# Shaping a nanobody's interface with an HPt domain-containing protein

The target is an HPt domain-containing protein from Cyclobacteriaceae.

Target sequence: MIQLYADLKQKILEIAEGDEDFYKELTQAIYNGLIELKEVYSQGANEKDDLKIQQIRHKVKPTLMMFEFQTLIDELQLGKEIIESVGFNHEFYAHLEKFNNSLEDAIANTKLLLE

Starting nanobody, numbered sequentially along its chain: EVQLVESGGGVVQPGGSLRLSCAASGFIYIRDGMYWYRQAAGIERELIATINHVGKAKYVDSVKGRFTISRDNSENTMYLQMNSLRAEDTGLYYCARIDWREGLYEYWGQGTLVTVSS

Computed backbone of the complex, before any changes:
């Protein structure tokens, strides 16, 4: 079993290379990005707005990939595949529930690094 | 004002190689992340590779082992070395940058076309 966020602090520290201000900036940027992802993705789902979901997915994926948020990447891909095949149906909203739970976990673990 | 210009695209046979460049002009924050997207006709654009300011690279599975992203901070340039090219690699390749102080990526070029055909 792999710990999802056990090494997130170390990944941010490596990129910051001992610059405490940059470490704080990166951590805050990741946190803000995850919050925006939650808000915009949920809004897109409620409005059945595929373009809004596509846009937030593109906006956050580089950051998710750089910091290895693999669970979120996989779930975003699943959501894309569901929308493309069957649209905003019960499968999509089941995905949304799981995605929101995974995203809350990521947000909480990132928030702990801001404290 | 930051401008990005992609270059190095062209027509190549399957199995061939190309090297893309992304040159930046204007004031550049040296701690930016950089990345490549590609877009085939009629398909949503696809993130393919990222590189942070210290040179740590990440790739999507479809290009891993075949593509290498790199950057030269002294020249404000990023590169994508593409080896073992396949027909499915055909598309328009865009570079982008993330300024962490301003949020996620703000800058795109016009793209450079890569065509892999026999």
């Amino acid at each position: 079993m792999i710990q999802l966020y056990a090494d997130l602090k170390q990944k941010i520290l490596e990129i910051a290379e001992g610059d405490e201000d940059f470490y704080k900036e990166l951590t805050q940027a990741i946190y803000n990005g995850l919050i925006e992802l939650k808000e915009v993705y949920s809004q897109g789902a409620n409005e059945k707005d595929d373009l809004k979901i596509q846009q937030i997915r593109h906006k956050v994926k580089p950051t998710l990939m750089m910091f290895e948020f693999q669970t979120l990447i996989d779930e975003l891909q699943l959501g894309k595949e569901i929308i493309e095949s069957v649209g905003f149906n019960h499968e999509f909203y089941a995905h949304l529930e799981k995605f929101n739970n995974s995203l809350e976990d990521a947000i909480a673990n990132t928030k702990l690094l801001l404290e | 004002e930051v401008q990005l210009v992609e270059s190095g695209g062209g027509v190549v046979q399957p199995g061939g190689s190309l090297r893309l460049s992304c040159a930046a002009s204007g004031f550049i924050y040296i701690r930016d992340g950089m990345y490549w997207y590609r877009q085939a006709a009629g398909i949503e654009r696809e993130l393919i590779a990222t590189i942070n300011h210290v040179g740590k690279a990440k790739y999507v599975d479809s290009v891993k082992g075949r593509f290498t992203i790199s950057r030269d901070n002294s020249e404000n340039t990023m590169y994508l070395q593409m080896n073992s090219l396949r027909a499915e690699d055909t598309g328009l390749y865009y570079c982008a940058r993330i300024d962490w102080r301003e949020g996620l990526y703000e800058y795109w070029g016009q793209g450079t076309l890569v065509t892999v055909s026999s």

All structures and changes in binding described here are computed predictions, not measurements.

## The CDR loops and the target's helices

Problem 1. Is it true that Y29→G + R101→F would leave predicted binding unaffected?

Solution. No, predicted binding drops sharply, and the starting design remains the current lead. In CDR1, Y29 grazes target F22 and E25, whereas glycine makes no lasting contact. In CDR3, R101 only brushes target E25, while phenylalanine rests against both residues. The added packing evidently fails to offset what is lost, but this round cannot separate the two substitutions.

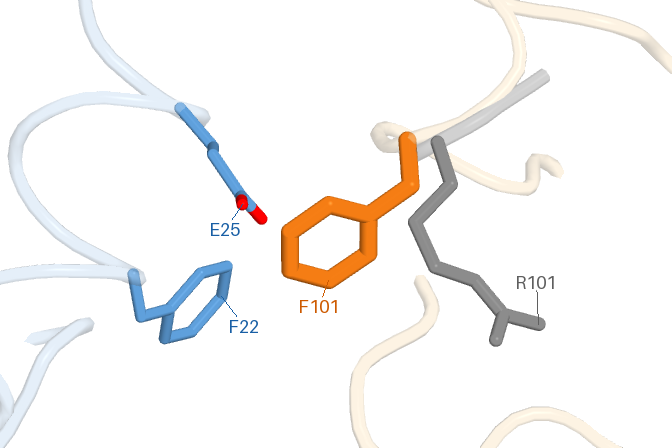
R101→F beside target F22 and E25, with the old side chain in gray, the new one in orange and target residues in blue. Dashes in these pictures mark polar contacts in a single prediction; the description keeps to bonds found in a majority of the models.

Problem 2. True or false: K58→R would cost the binder some of its predicted binding.

Solution. False; modelled binding is about the same, and the current lead keeps lysine. At this CDR2 position, both side chains lie against target M65 and form a salt bridge with target E68. Either long, positive residue seems to serve.

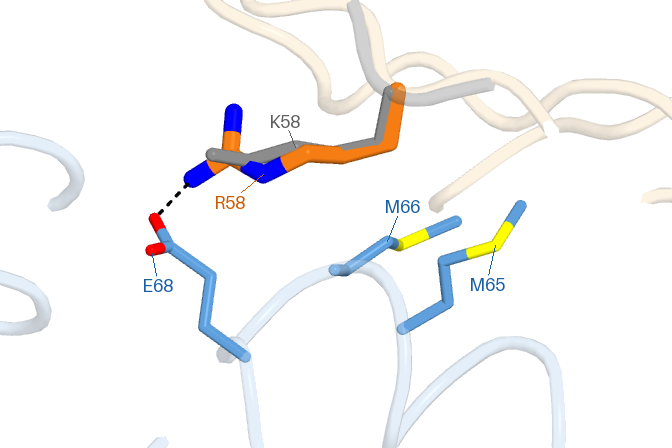
K58→R with target M65, M66 and E68.

Problem 3. L104→P: good idea or bad idea for predicted binding?

Solution. Bad idea; computed binding falls steeply, so leucine stays. L104 in CDR3 sits against target K59, V60 and T63, while proline only skims target A29 and T63. Proline has less reach and restricts the backbone, and either property could explain the loss.

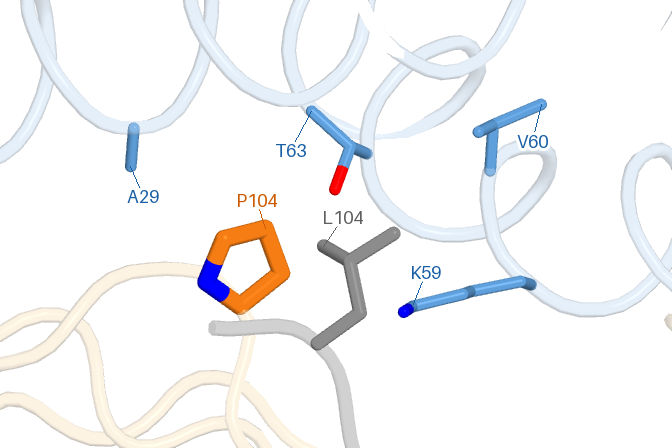
L104→P with target A29, K59, V60 and T63.

Problem 4. Classify the predicted effect of Y105→W as affinity-enhancing, affinity-reducing or neutral.

Solution. Affinity-reducing in the model, and it is not kept. Neither residue holds a contact with the target at this CDR3 position. Elsewhere, binder L104 loses target V60, and binder N52 replaces T50 against target M66. The larger ring may act indirectly, but the contacts give no clear cause.

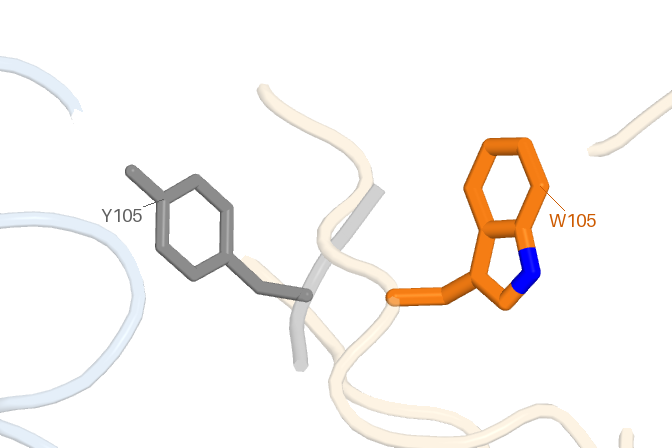
Y105→W, with the old binder laid onto the new pose and no target residue near enough to draw.

## Around target P62 and M66, and along CDR3

Problem 5. In brief, what is the expected effect of G33→L on binding?

Solution. It is expected to enhance binding, and this variant becomes the current lead. G33 in CDR1 hardly reaches target M66, whereas leucine packs against both P62 and M66. Binder N52, K56 and K58 also gain contact with that methionine, although W100 loses it. Leucine probably fills a hydrophobic space that glycine leaves empty.

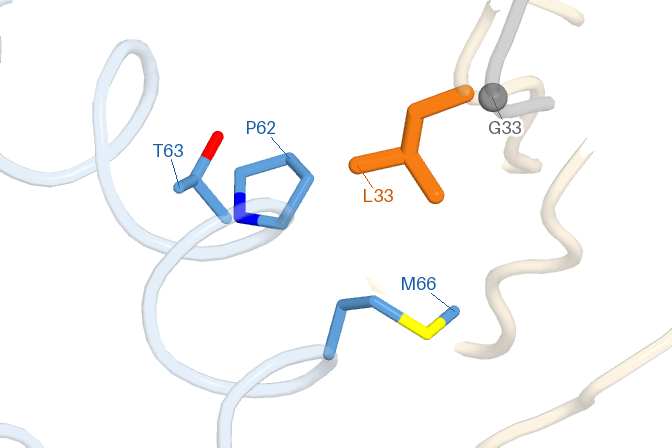
G33→L with target P62, T63 and M66.

Problem 6. Is it true that K58→F would leave modelled binding unchanged?

Solution. No, modelled binding drops, and lysine is retained. Phenylalanine still touches target M65, M66 and E68 from CDR2, but it cannot form the salt bridge with E68. Since arginine preserves both the bridge and predicted binding in round 2, the positive charge appears to matter.

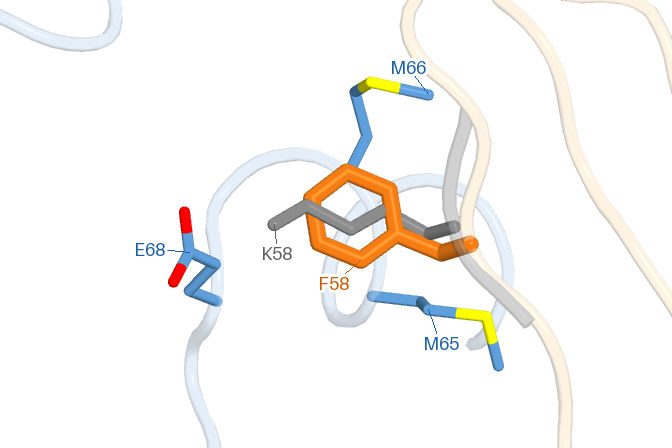
K58→F with target M65, M66 and E68.

Problem 7. True or false: E106→D would cost the binder some of its computed affinity.

Solution. False; computed affinity is essentially retained, and the current lead stands. E106 in CDR3 only grazes target H58, so little seems to be lost when the shorter aspartate falls out of reach. The salt bridge from binder K56 to target E14 also disappears, at no evident cost.

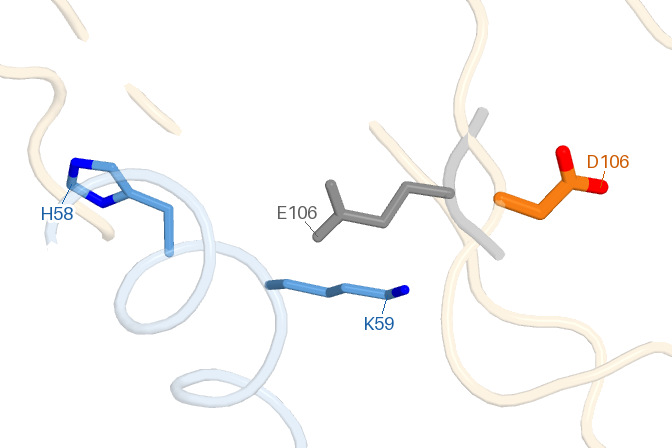
E106→D with target H58 and K59.

Problem 8. Is T50→Y a good idea or a bad one for predicted binding?

Solution. A bad one; predicted binding is far weaker, so threonine stays. T50 in CDR2 lies against target M65, while tyrosine meets M66. Binder L33 loses target P62, and binder N52 and K56 lose target M66. Despite gains elsewhere, including a hydrogen bond from binder Y29 to target E25, the bulky ring seems to crowd a well-fitted patch.

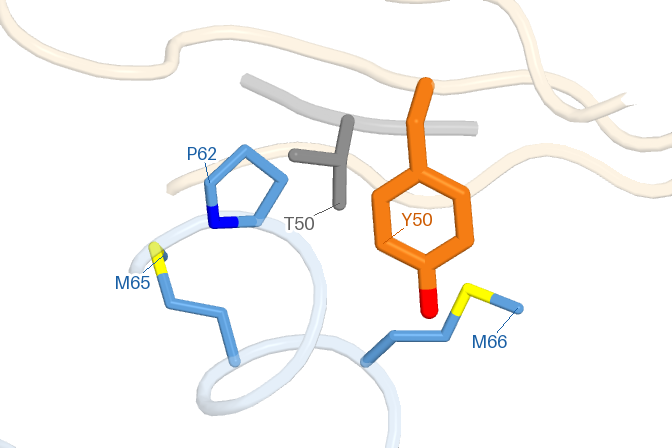
T50→Y with target P62, M65 and M66.

Problem 9. Classify E102→R by its modelled effect: affinity-enhancing, affinity-reducing or neutral.

Solution. Neutral in the model, and the current lead is unchanged. Neither side chain engages the target from this CDR3 position, which probably explains why even a charge reversal is tolerated.

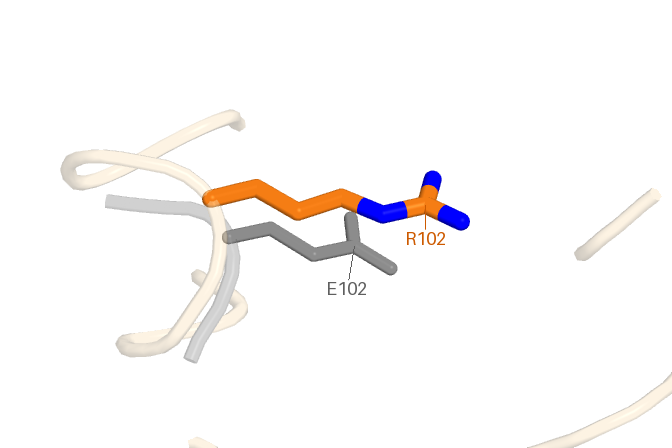
E102→R, with no target residue near enough to draw.

Problem 10. A short answer, please: how is L33→F expected to affect binding?

Solution. It is expected to diminish binding, so leucine remains. The CDR1 phenylalanine keeps target M66 and gives up P62, reaching target I15, F22, L26 and F67 instead. Meanwhile, binder K56 loses its bridge to target E14, and binder K58 stops packing against target E68. The ring touches more of the target, but perhaps by displacing its neighbours.

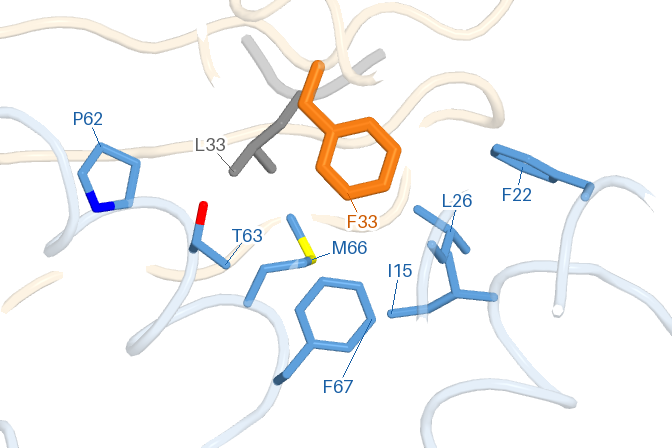
L33→F among target I15, F22, L26, P62, T63, M66 and F67.

## Beside target M65 and F22

Problem 11. Is it true that Y59→N would make no difference to predicted binding?

Solution. No, predicted binding drops, and tyrosine is kept. Both residues make only glancing contact with target M65 from CDR2, so the contacts do not explain this result.

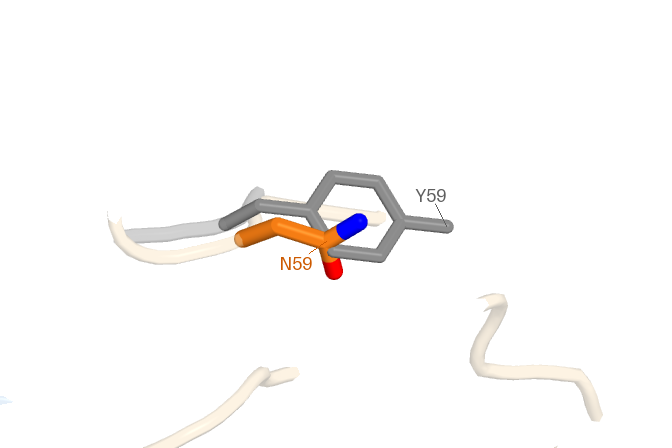
Y59→N, with no target residue close enough to be shown.

Problem 12. True or false: Y29→R + L33→I would cost the binder some of its modelled binding.

Solution. True, modelled binding falls heavily, and neither CDR1 substitution is kept. Arginine loses the light touch of Y29 on target F22 and E25. Isoleucine holds target M66 but lets go of P62, possibly because it branches closer to the backbone than leucine. Either substitution, or both, could be responsible.

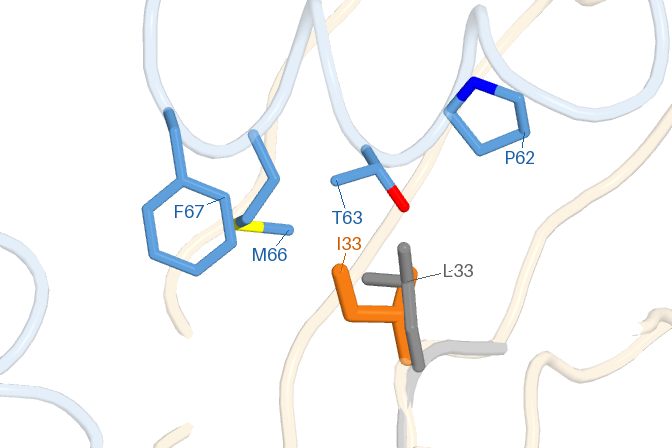
L33→I with target P62, T63, M66 and F67.

Problem 13. R101→F by itself: good idea or bad idea for computed affinity?

Solution. Bad idea; computed affinity drops, and arginine stays in CDR3. Phenylalanine again packs against target F22 and E25, where arginine only brushes E25. A positive side chain may suit this acidic neighbour better than a nonpolar ring. The larger loss in round 1 suggests that Y29→G also does harm, although the current lead differs between the two rounds.

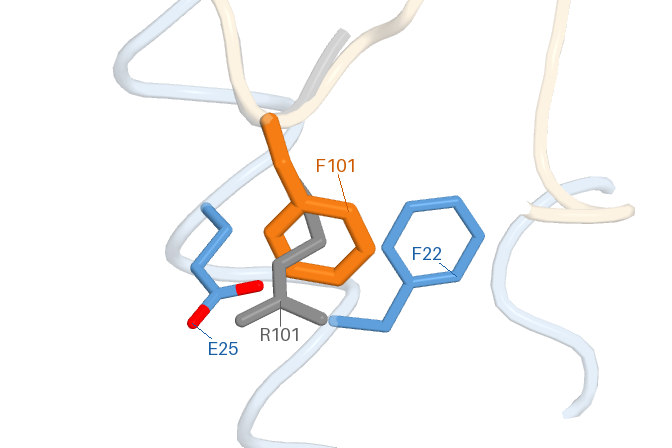
R101→F with target F22 and E25.

Problem 14. Classify R31→S + I51→F as affinity-enhancing, affinity-reducing or neutral in the prediction.

Solution. The pair is predicted to be affinity-reducing and is set aside. In CDR1, serine keeps the contact of R31 with target F22 but loses its salt bridge to target D19. In CDR2, position 51 merely skims target M66 with either residue. Binder H53 and W100 both leave target F22, though W100 gains target M66 and a hydrogen bond to T63. The missing bridge is a plausible cause, but it is not tested alone.

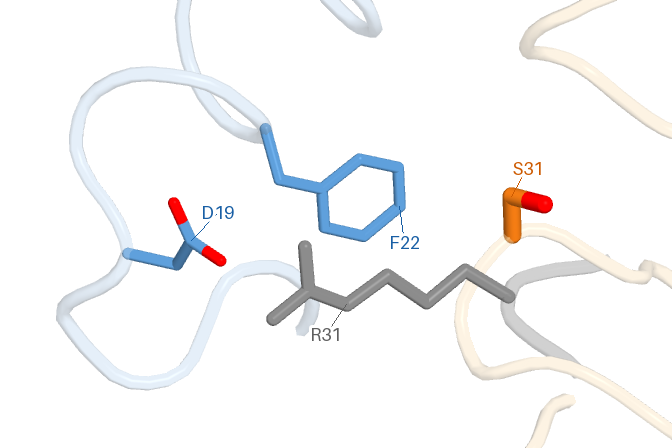
R31→S with target D19 and F22.

## Target E14 to D19, N32 and H58

Problem 15. Briefly, what is the expected effect of V54→I + E106→Q on binding?

Solution. The pair is expected to enhance binding, and both substitutions enter the current lead. In CDR2, V54 touches target E17, and the larger isoleucine adds target I15. In CDR3, where E106 only grazes target H58, glutamine hydrogen-bonds to the backbone of target H58 and K59 and rests against K59. Its amide can donate hydrogen bonds, which a charged glutamate cannot. Both substitutions look useful, but their shares of the gain are unknown.

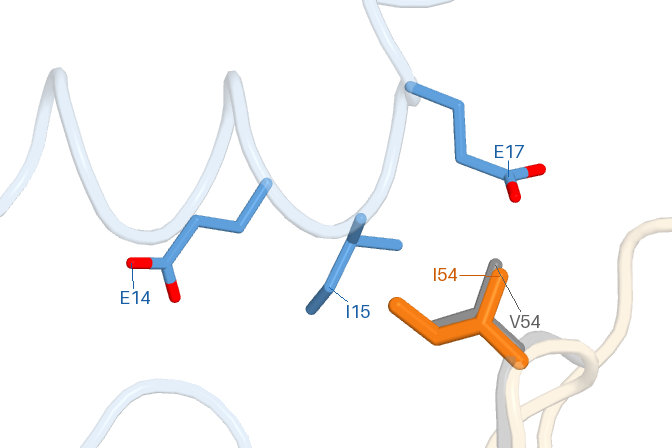
V54→I with target E14, I15 and E17.

Problem 16. Is it true that G103→N would leave computed binding unaffected?

Solution. No, computed binding rises, and the variant becomes the current lead. G103 in CDR3 has no stable contact, while asparagine lies against target N32 and hydrogen-bonds to it. A short amide can both donate and accept hydrogen bonds, which likely suits this polar partner.

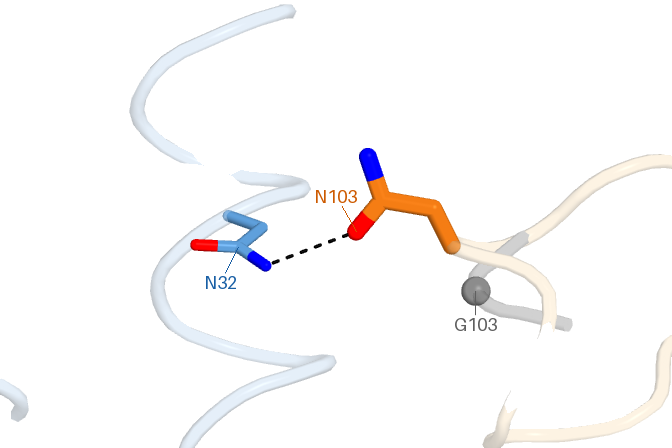
G103→N with target N32.

Problem 17. True or false: R31→V + K56→L would cost the binder some of its predicted binding.

Solution. True, predicted binding declines, and the current lead stays as it is. In CDR1, valine keeps target F22 but loses the salt bridge from R31 to target D19. In CDR2, leucine trades the bridge from K56 to target E14 for contact with target M66. Nonpolar contact seems a poor replacement for these charge pairs, though neither substitution is isolated.

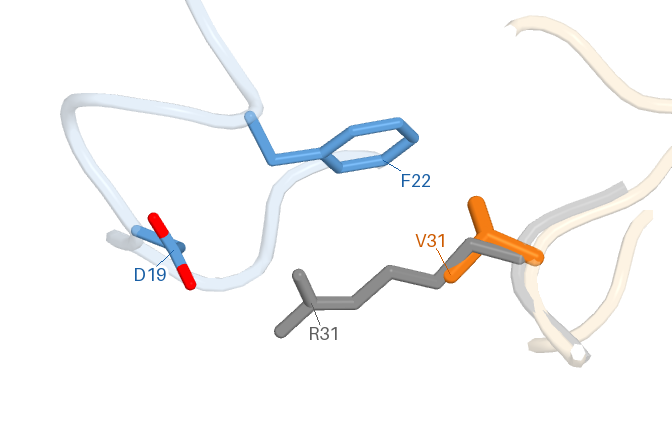
R31→V with target D19 and F22.

## The whole interface

The best design comes from round 16 and carries G33→L + V54→I + G103→N + E106→Q. It is predicted to bind far better than the starting nanobody, and its interface is modelled with confidence.

Final sequence: EVQLVESGGGVVQPGGSLRLSCAASGFIYIRDLMYWYRQAAGIERELIATINHIGKAKYVDSVKGRFTISRDNSENTMYLQMNSLRAEDTGLYYCARIDWRENLYQYWGQGTLVTVSS

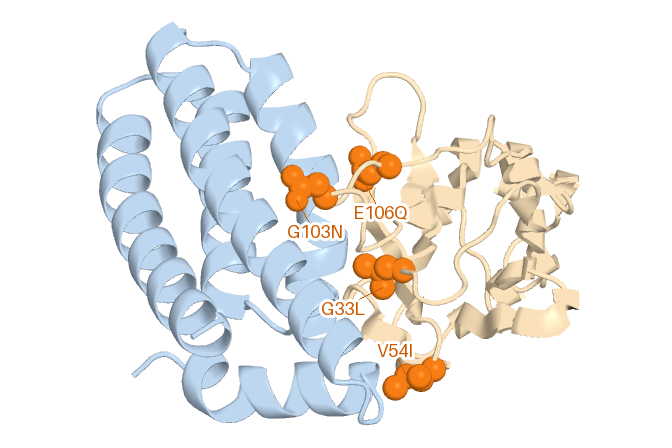
The final complex, with the target in pale blue, the binder in pale orange and the side chains that differ from the start as orange spheres.

The predictions favor a snug hydrophobic fit over target P62, M65 and M66. Leucine is the best residue tried at binder position 33, and position 50 does better with compact threonine than with tyrosine. Binder Y35 and L47 cover the same patch, Y37 and E44 hold target H58, and H53 and W100 meet target F22, although none of these is varied.

Around that core, the predictions favor matching polar partners: a positive residue at binder position 58 for target E68, asparagine at 103 for target N32, and arginine at 101 near target E25. Paired substitutions give less direct support for arginine at binder position 31 facing target D19, isoleucine at 54 against target I15, and glutamine at 106 along the target's backbone.

The predictions disfavor aromatic rings at binder positions 33, 50, 58 and 101, proline at 104, and the replacements tried for Y59, Y105 and probably Y29, even though those tyrosines have little direct contact. On this target, modelled binding seems to depend more on suitable size and polarity than on how much surface a side chain touches.